Biochemist: The target is a ParE-like toxin from a Sphingobacterium type II ParDE toxin-antitoxin system: MAYTLKLLKRAEDELHHSCEWYDSQKRGLARQFLKELDLQFKFIVKNPELYQIQGQGNLRFSPLKKFPFVVIYWFDEGMKIIYVVSIFHTSREPII

The starting nanobody, numbered sequentially along its chain, is: EVQLVESGGGLVQAGGSLRLSCVASGITFSSFIRAWYRQPPGNERDWVATILAGGTIDADSVKGRFTVSRDNAKNTLYLQMNSLEPEDTATYYCWDGQHDIWGQGTLVTVSS

The predicted pose of the binder on its target:
Amino acid sequence: MAYTLKLLKRAEDELHHSCEWYDSQKRGLARQFLKELDLQFKFIVKNPELYQIQGQGNLRFSPLKKFPFVVIYWFDEGMKIIYVVSIFHTSREPII
Amino acid sequence: EVQLVESGGGLVQAGGSLRLSCVASGITFSSFIRAWYRQPPGNERDWVATILAGGTIDADSVKGRFTVSRDNAKNTLYLQMNSLEPEDTATYYCWDGQHDIWGQGTLVTVSS
Repeated sequence: MAYTLKLLKRAEDELHHSCEWYDSQKRGLARQFLKELDLQFKFIVKNPELYQIQGQGNLRFSPLKKFPFVVIYWFDEGMKIIYVVSIFHTSREPII
Repeated sequence: EVQLVESGGGLVQAGGSLRLSCVASGITFSSFIRAWYRQPPGNERDWVATILAGGTIDADSVKGRFTVSRDNAKNTLYLQMNSLEPEDTATYYCWDGQHDIWGQGTLVTVSS
């Protein structure tokens, strides 16, 4: 049975802010971001164990290729559910 | 072959409501991300709202007024638009993240 993917509230909020930001910067940029995110979700669903655990709570980090974001998730093998806890911007605090 | 077909557009007075539909055909429904965009006359296409595997997000310009939903059994994405304003006048497009494809669009005209 294939895994079901669910976004938790924090990930939804982060995605909302990122889409608004990209839309304000350049037309089509939010769409490109969402397209890459969808492809990454499909890859995670096929291979949820591929990314090494790098955080507490069995969290795994799956970085996007063209955008500075990391999909942070964990999964329940028994329930076949992947929980996306954050879509995290890797350069949130620019070095001034 | 994957196709998206939007419907439900039309003329509506300010303050009114419309529900748009986007039927997907030729897809095994495996896309996690689908979205609504709109193109105001003479302008570029803007993001409106996105549906994900576990939730939805919407642009600040439509926050609290528009609701995106899906019916997976019918391969249909919906956009419920309430409290419509003349600034919402646009051609509305459905977008599928997996295939990066658009429907033909449905025109919504909001008169004052």

How does it sit?

Structural biologist: Mostly against the toxin's helices. In CDR1, F32 and I33 lie near target D38 and F41. CDR2 runs from target L5 and L7 to H16, while CDR3 reaches target R31, K35, D38 and K42. Framework residues contribute too, with W47 against target C19 and E20. All structures and outcomes here are computed predictions, not measurements.

Biochemist: Each step is compared with the best design so far. Do I33V in CDR1 and G55S in CDR2 improve binding?

Structural biologist: Yes, predicted binding improves greatly, and both are kept. V33 gives up target L37 and F41 but retains L34 and its backbone hydrogen bond to D38. Where glycine hardly reached, S55 touches target L7 and hydrogen-bonds to E12. Either mutation could be responsible.

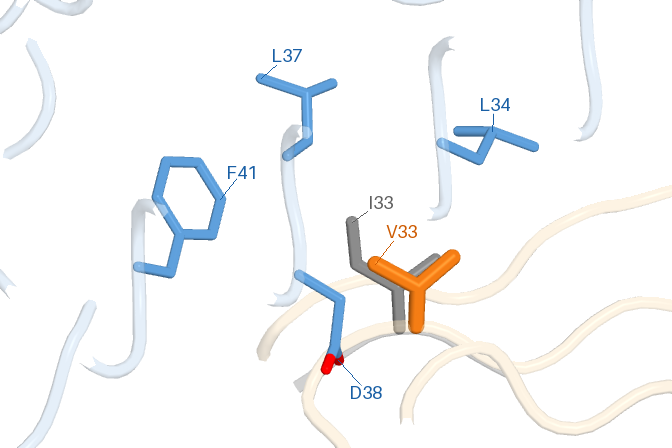
I33V near target L34, L37, D38 and F41, with the old side chain gray, the new orange and target residues blue. Here and below, any dashes link polar atoms that lie close in one sampled model; the text counts only contacts that most of the models share.

Biochemist: Which way does affinity move with I57V in CDR2 and Q98S in CDR3?

Structural biologist: Upward in the prediction, so both carry forward. V57 loses target C19 but holds L15 and H16. Q98 merely leaned on target K42, whereas S98 hydrogen-bonds to it and to D38, plausibly a good use of a short hydroxyl side chain.

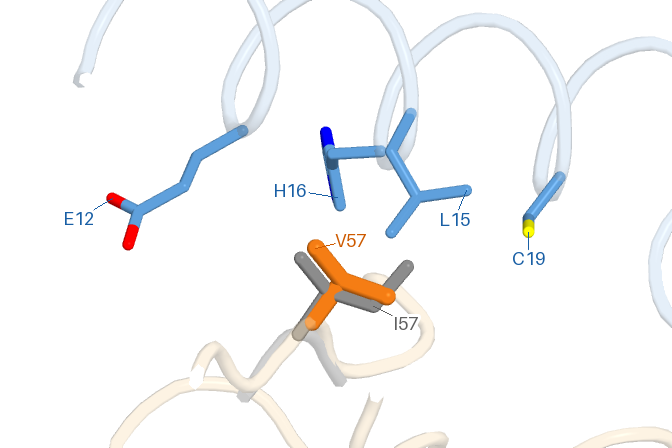
I57V beside target E12, L15, H16 and C19.

Biochemist: What is the impact of S30A in CDR1?

Structural biologist: Most likely negligible, so serine stays. Both residues only graze target K42.

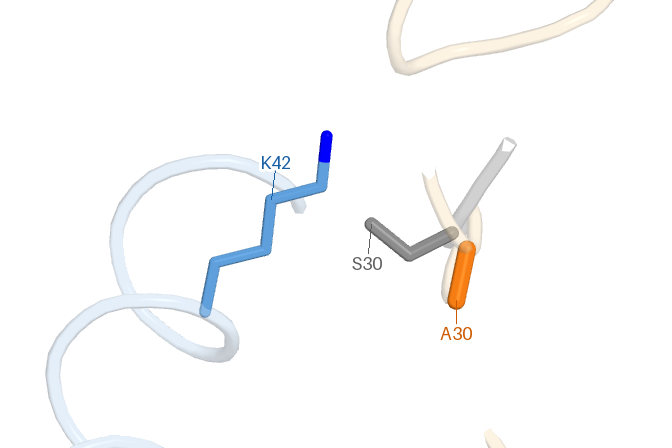
S30A with target K42.

Biochemist: Would L52M and A59V, both in CDR2, disrupt binding?

Structural biologist: Yes, modelled binding weakens, and neither is kept. M52 trades target L7 for L37, and V59 loses alanine's faint touch on E20. Losing L7 may matter, but the pair confounds that.

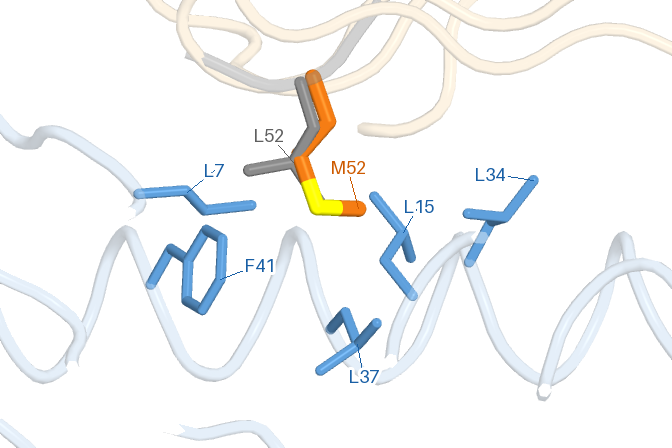
L52M among target L7, L15, L34, L37 and F41.

Biochemist: Does T50H in CDR2, with S98H, improve binding?

Structural biologist: No, predicted binding falls sharply, so both are dropped. H50 still meets target L34. H98 keeps a hydrogen bond to target D38 but loses the one to K42, and binder D58 and D60 lose theirs to target H16. The larger rings may displace the interface.

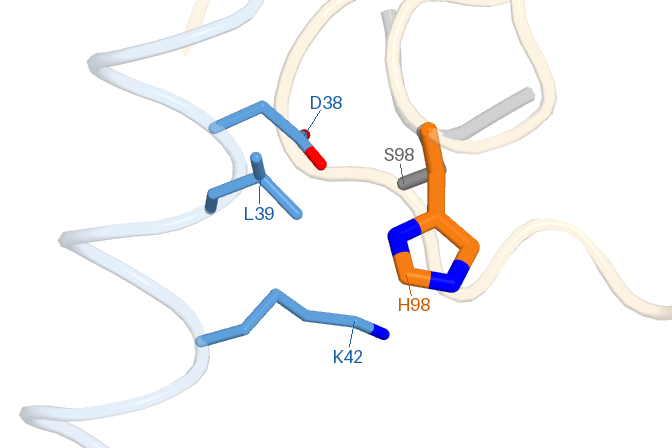
S98H beside target D38, L39 and K42.

Biochemist: Where does D100G in CDR3 take affinity?

Structural biologist: Downward, by prediction, so aspartate stays. Its carboxylate forms salt bridges with target R31 and K35, while glycine only brushes K35. This lone mutation suggests that the charge pairing matters.

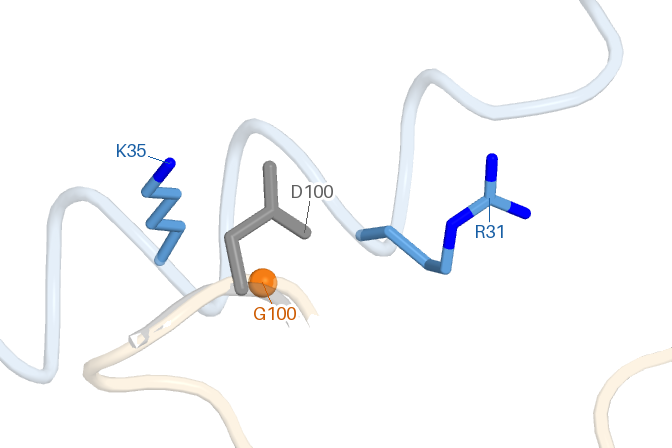
D100G facing target R31 and K35.

Biochemist: How would you describe the effect of S30R with L52F?

Structural biologist: Most likely negative, and we keep neither. R30 finds no lasting partner. F52, like methionine, reaches target L37 and abandons L7, hinting that larger side chains sit differently in this hydrophobic patch.

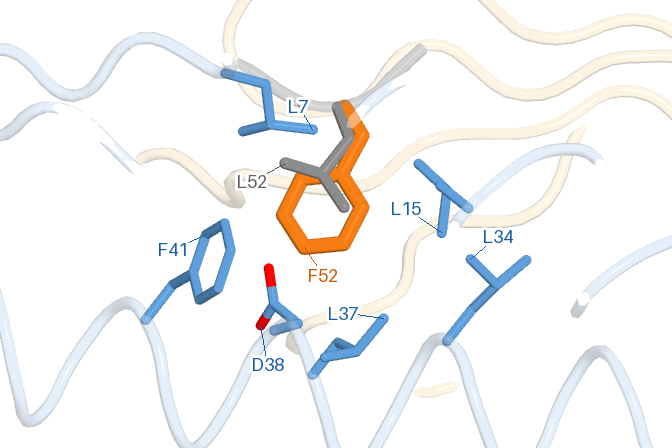
L52F among target L7, L15, L34, L37, D38 and F41.

Biochemist: Would A53V and S55A in CDR2 disturb binding?

Structural biologist: Yes, computed binding declines, and both are discarded. V53 touches target L5 just as alanine did. A55 stays against target L7 and E12 but cannot hydrogen-bond to E12, a possible cause.

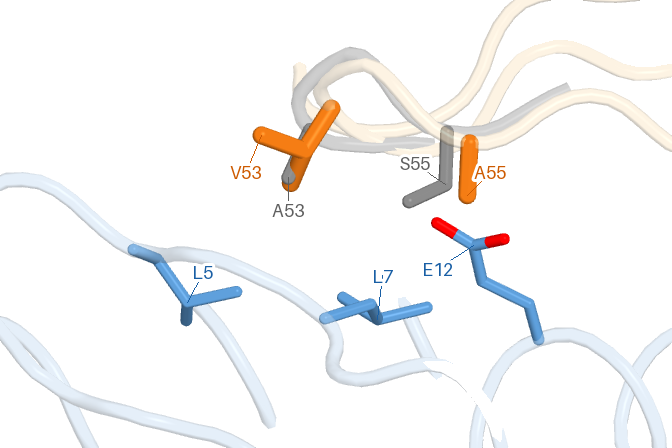
S55A and A53V near target L5, L7 and E12.

Biochemist: Is binding better with S98I?

Structural biologist: No, it is predicted to decline, so serine remains. Isoleucine adds contact with target L39 but loses the side-chain hydrogen bonds to D38 and K42. Extra hydrophobic contact seems a poor substitute between two charged residues.

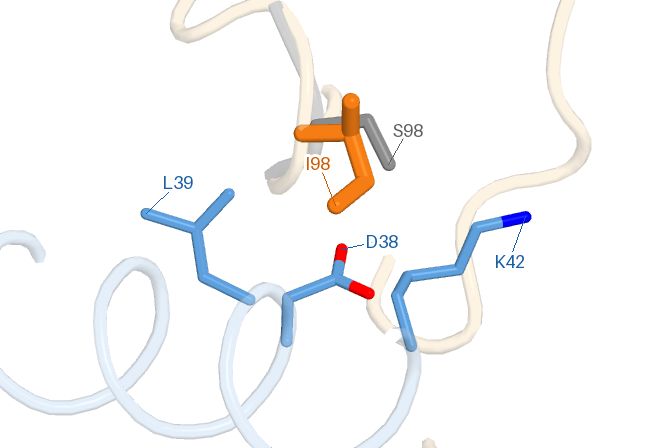
S98I beside target D38, L39 and K42.

Biochemist: Which direction does affinity take with F32L?

Structural biologist: Upward in the model, and leucine is adopted. It lets go of target V45 but retains F41, K42 and the backbone bond to D38. Binder W47 also gains a backbone hydrogen bond to target D23, so the smaller residue may let the nanobody settle better.

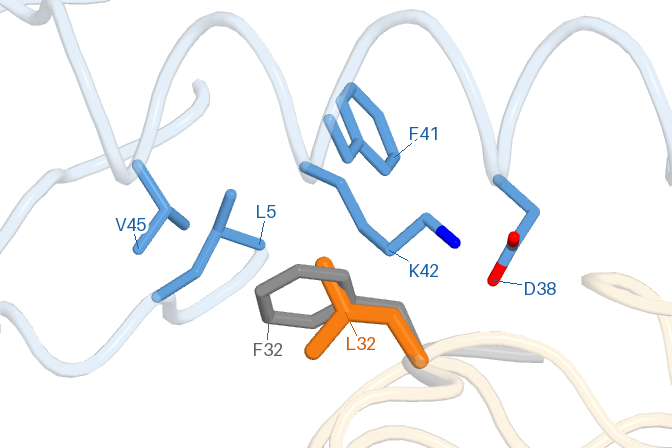
F32L near target L5, D38, F41, K42 and V45.

Biochemist: What impact does G97A in CDR3 have?

Structural biologist: Negligible, the prediction says, so glycine stays. It only skimmed target K35 and D38, and the new methyl rests against D38 without apparent benefit.

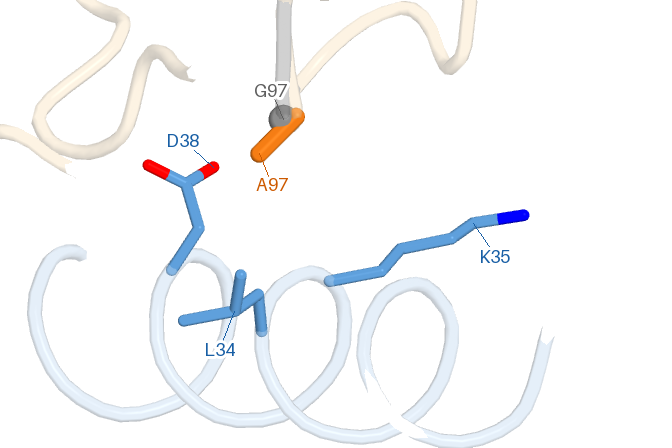
G97A near target L34, K35 and D38.

Biochemist: Would S31A in CDR1, with D100Q, disrupt binding?

Structural biologist: Yes, severely in the model, and both are rejected. Position 31 grazes target D38 either way. Neutral Q100 still touches target K35 but forfeits the salt bridges to it and R31, and binder S98 loses its backbone bond to D38. That echoes D100G, though S31A may contribute.

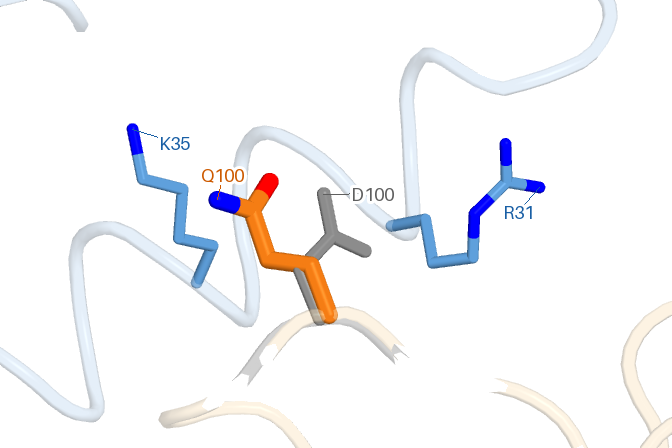
D100Q facing target R31 and K35.

Biochemist: Do V33Y, V57H, D58T and G97Q together improve binding?

Structural biologist: No, predicted binding is far poorer, and none is retained. The variant cannot be placed reliably, so its contacts are unknown. Before, V33 and G97 lay by target D38, and V57 and D58 by H16. Crowding is conceivable, but no single mutation can be blamed.

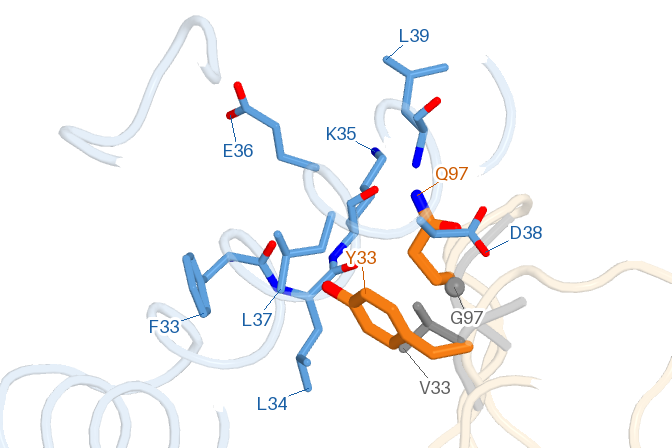
V33Y and G97Q overlaid on the earlier design's pose, near target L34, K35, L37 and D38.

Biochemist: How does affinity move with S30G, L32F, L52P and A59T?

Structural biologist: Steeply downward in the prediction, so all are dropped. G30 and T59 make no persistent contact, F32 lacks the backbone bond to target D38, and P52 keeps L7 but loses L15 and F41. Framework Y37 and W47 also lose hydrogen bonds to the target, suggesting a broader shift.

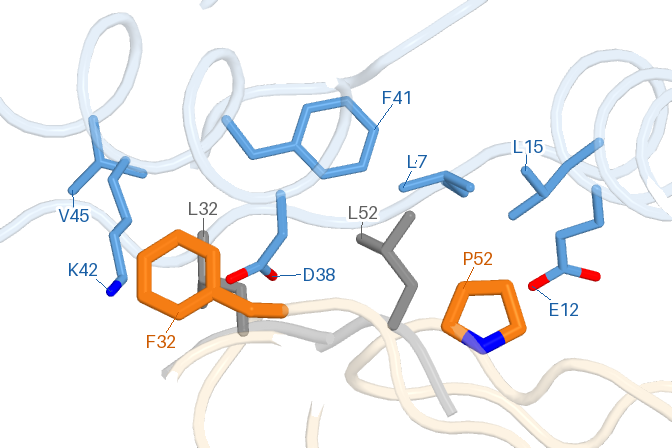
L32F and L52P with target L7, E12, L15, D38, F41, K42 and V45.

Biochemist: What about the impact of V57L with D100W?

Structural biologist: Most likely strongly negative, and neither survives. No trustworthy binding arrangement emerges. Leucine adds bulk where valine met target L15 and H16, and tryptophan removes the charge that paired with R31 and K35. Either could hurt.

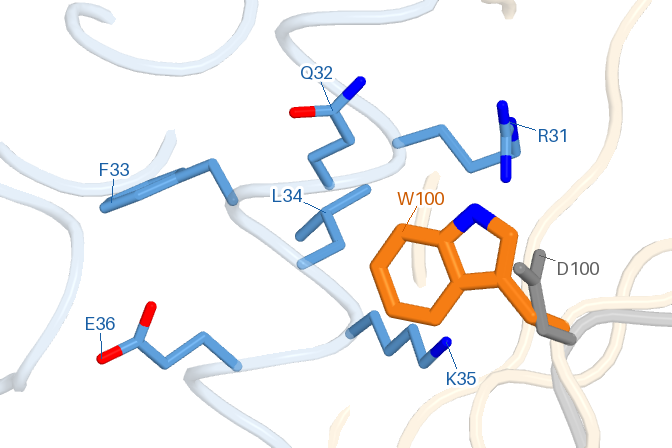
D100W overlaid on the earlier design's pose, near target R31, L34 and K35.

Biochemist: Would L32Y and S98D disrupt binding?

Structural biologist: Yes, modelled binding drops heavily, so both go. Y32 reaches target V45 again, as the less favored phenylalanine once did. D98 makes a salt bridge with target K42 but sits close to negative D38, where repulsion may outweigh that gain.

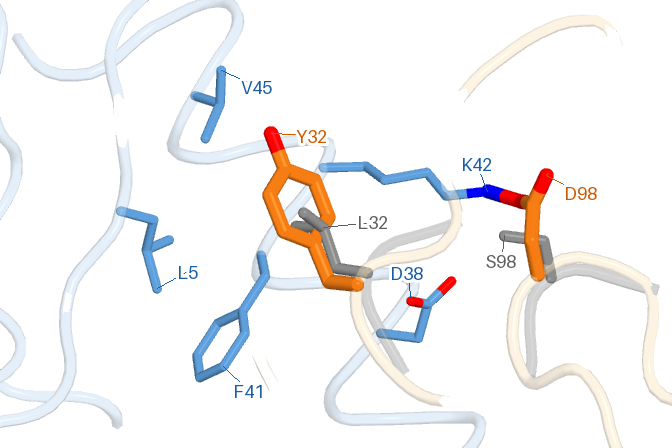
L32Y and S98D near target L5, D38, F41, K42 and V45.

Biochemist: Does combining S30D, L52V, A53S and S55D improve binding?

Structural biologist: Yes, predicted binding improves, and all four carry forward. D30 forms a salt bridge with target K42. V52 releases L15 but holds L7 and F41. S53, where alanine simply touched target L5, hydrogen-bonds to its backbone. D55 swaps the bond to target E12 for one to the L7 backbone, despite E12's nearby negative charge. Gripping that strand may help, though no mutation is isolated.

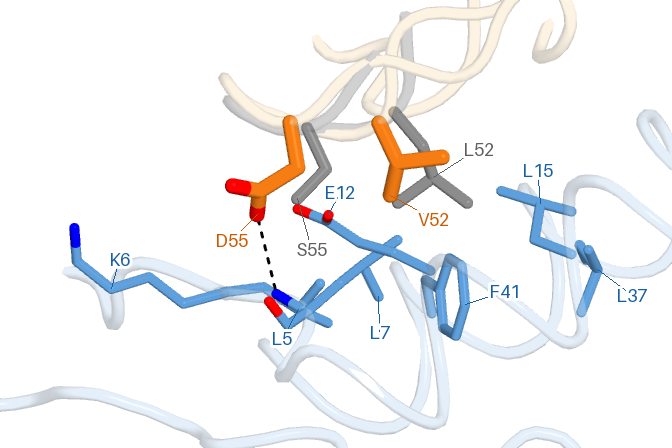
L52V and S55D near target L5, L7, E12, L15 and F41.

Biochemist: Which way does affinity go with D30N?

Structural biologist: It stays put in the prediction, and aspartate remains. Asparagine loses the salt bridge and only skims target K42, so that bridge probably contributes little.

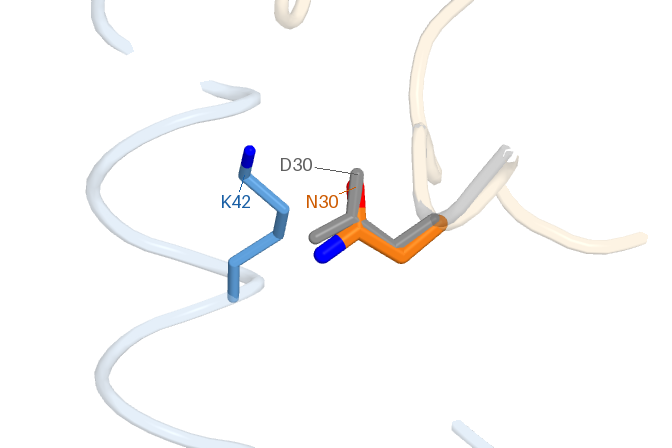
D30N with target K42.

Biochemist: And the impact of V52Y with G97R?

Structural biologist: Most likely very negative, so neither is taken. The model cannot settle on a placement. Both add considerable bulk, where valine met target L7 and F41 and where glycine lay near K35, but clashes are only a guess.

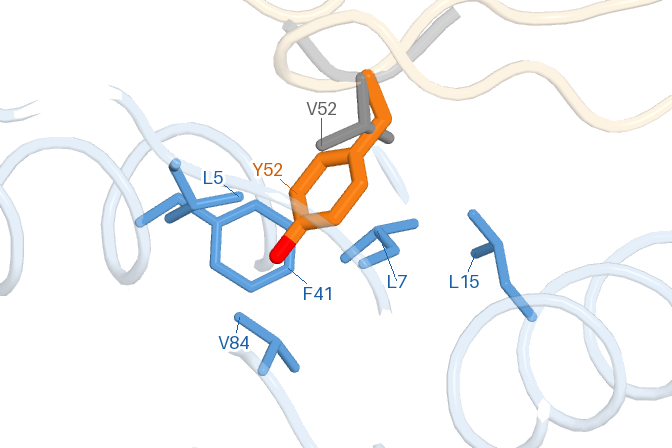
V52Y overlaid on the earlier design's pose, near target L5, L7, L15, F41 and V84.

Biochemist: Which design is best overall?

Structural biologist: The one from step 17, carrying S30D, F32L, I33V, L52V, A53S, G55D, I57V and Q98S. Its predicted binding is far better than the start's, with a confidently modelled interface: EVQLVESGGGLVQAGGSLRLSCVASGITFDSLVRAWYRQPPGNERDWVATIVSGDTVDADSVKGRFTVSRDNAKNTLYLQMNSLEPEDTATYYCWDGSHDIWGQGTLVTVSS

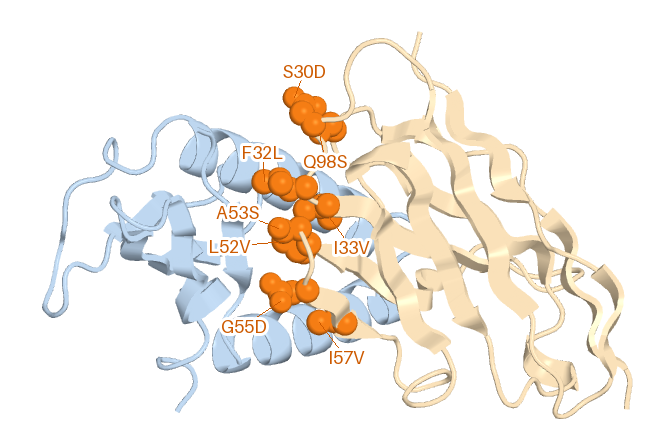
The final complex, with the target pale blue, the binder pale orange and side chains that differ from the start as orange spheres.

Biochemist: So what does this target want from a binder?

Structural biologist: The predictions favor modest aliphatic side chains against its hydrophobic surface: binder L32, V33, V52 and V57, covering target L7, L15, L34 and F41. Only the choice at 32 was isolated. They also favor well-placed polar groups: aspartate at 100 for target R31 and K35, serine at 98 between D38 and K42, and, less certainly, hydrogen-bonding side chains at 53 and 55 along the L5 to L7 strand. Binder W47, D58, D60 and W95 supply further contacts, though their individual worth is untested, while position 30 tolerates several small residues.

The predictions argue against removing the charge at 100 or putting a hydrophobic, bulky or acidic residue at 98. Variants with aromatics at 32, 33 or 52 also fared worse, mostly alongside other mutations.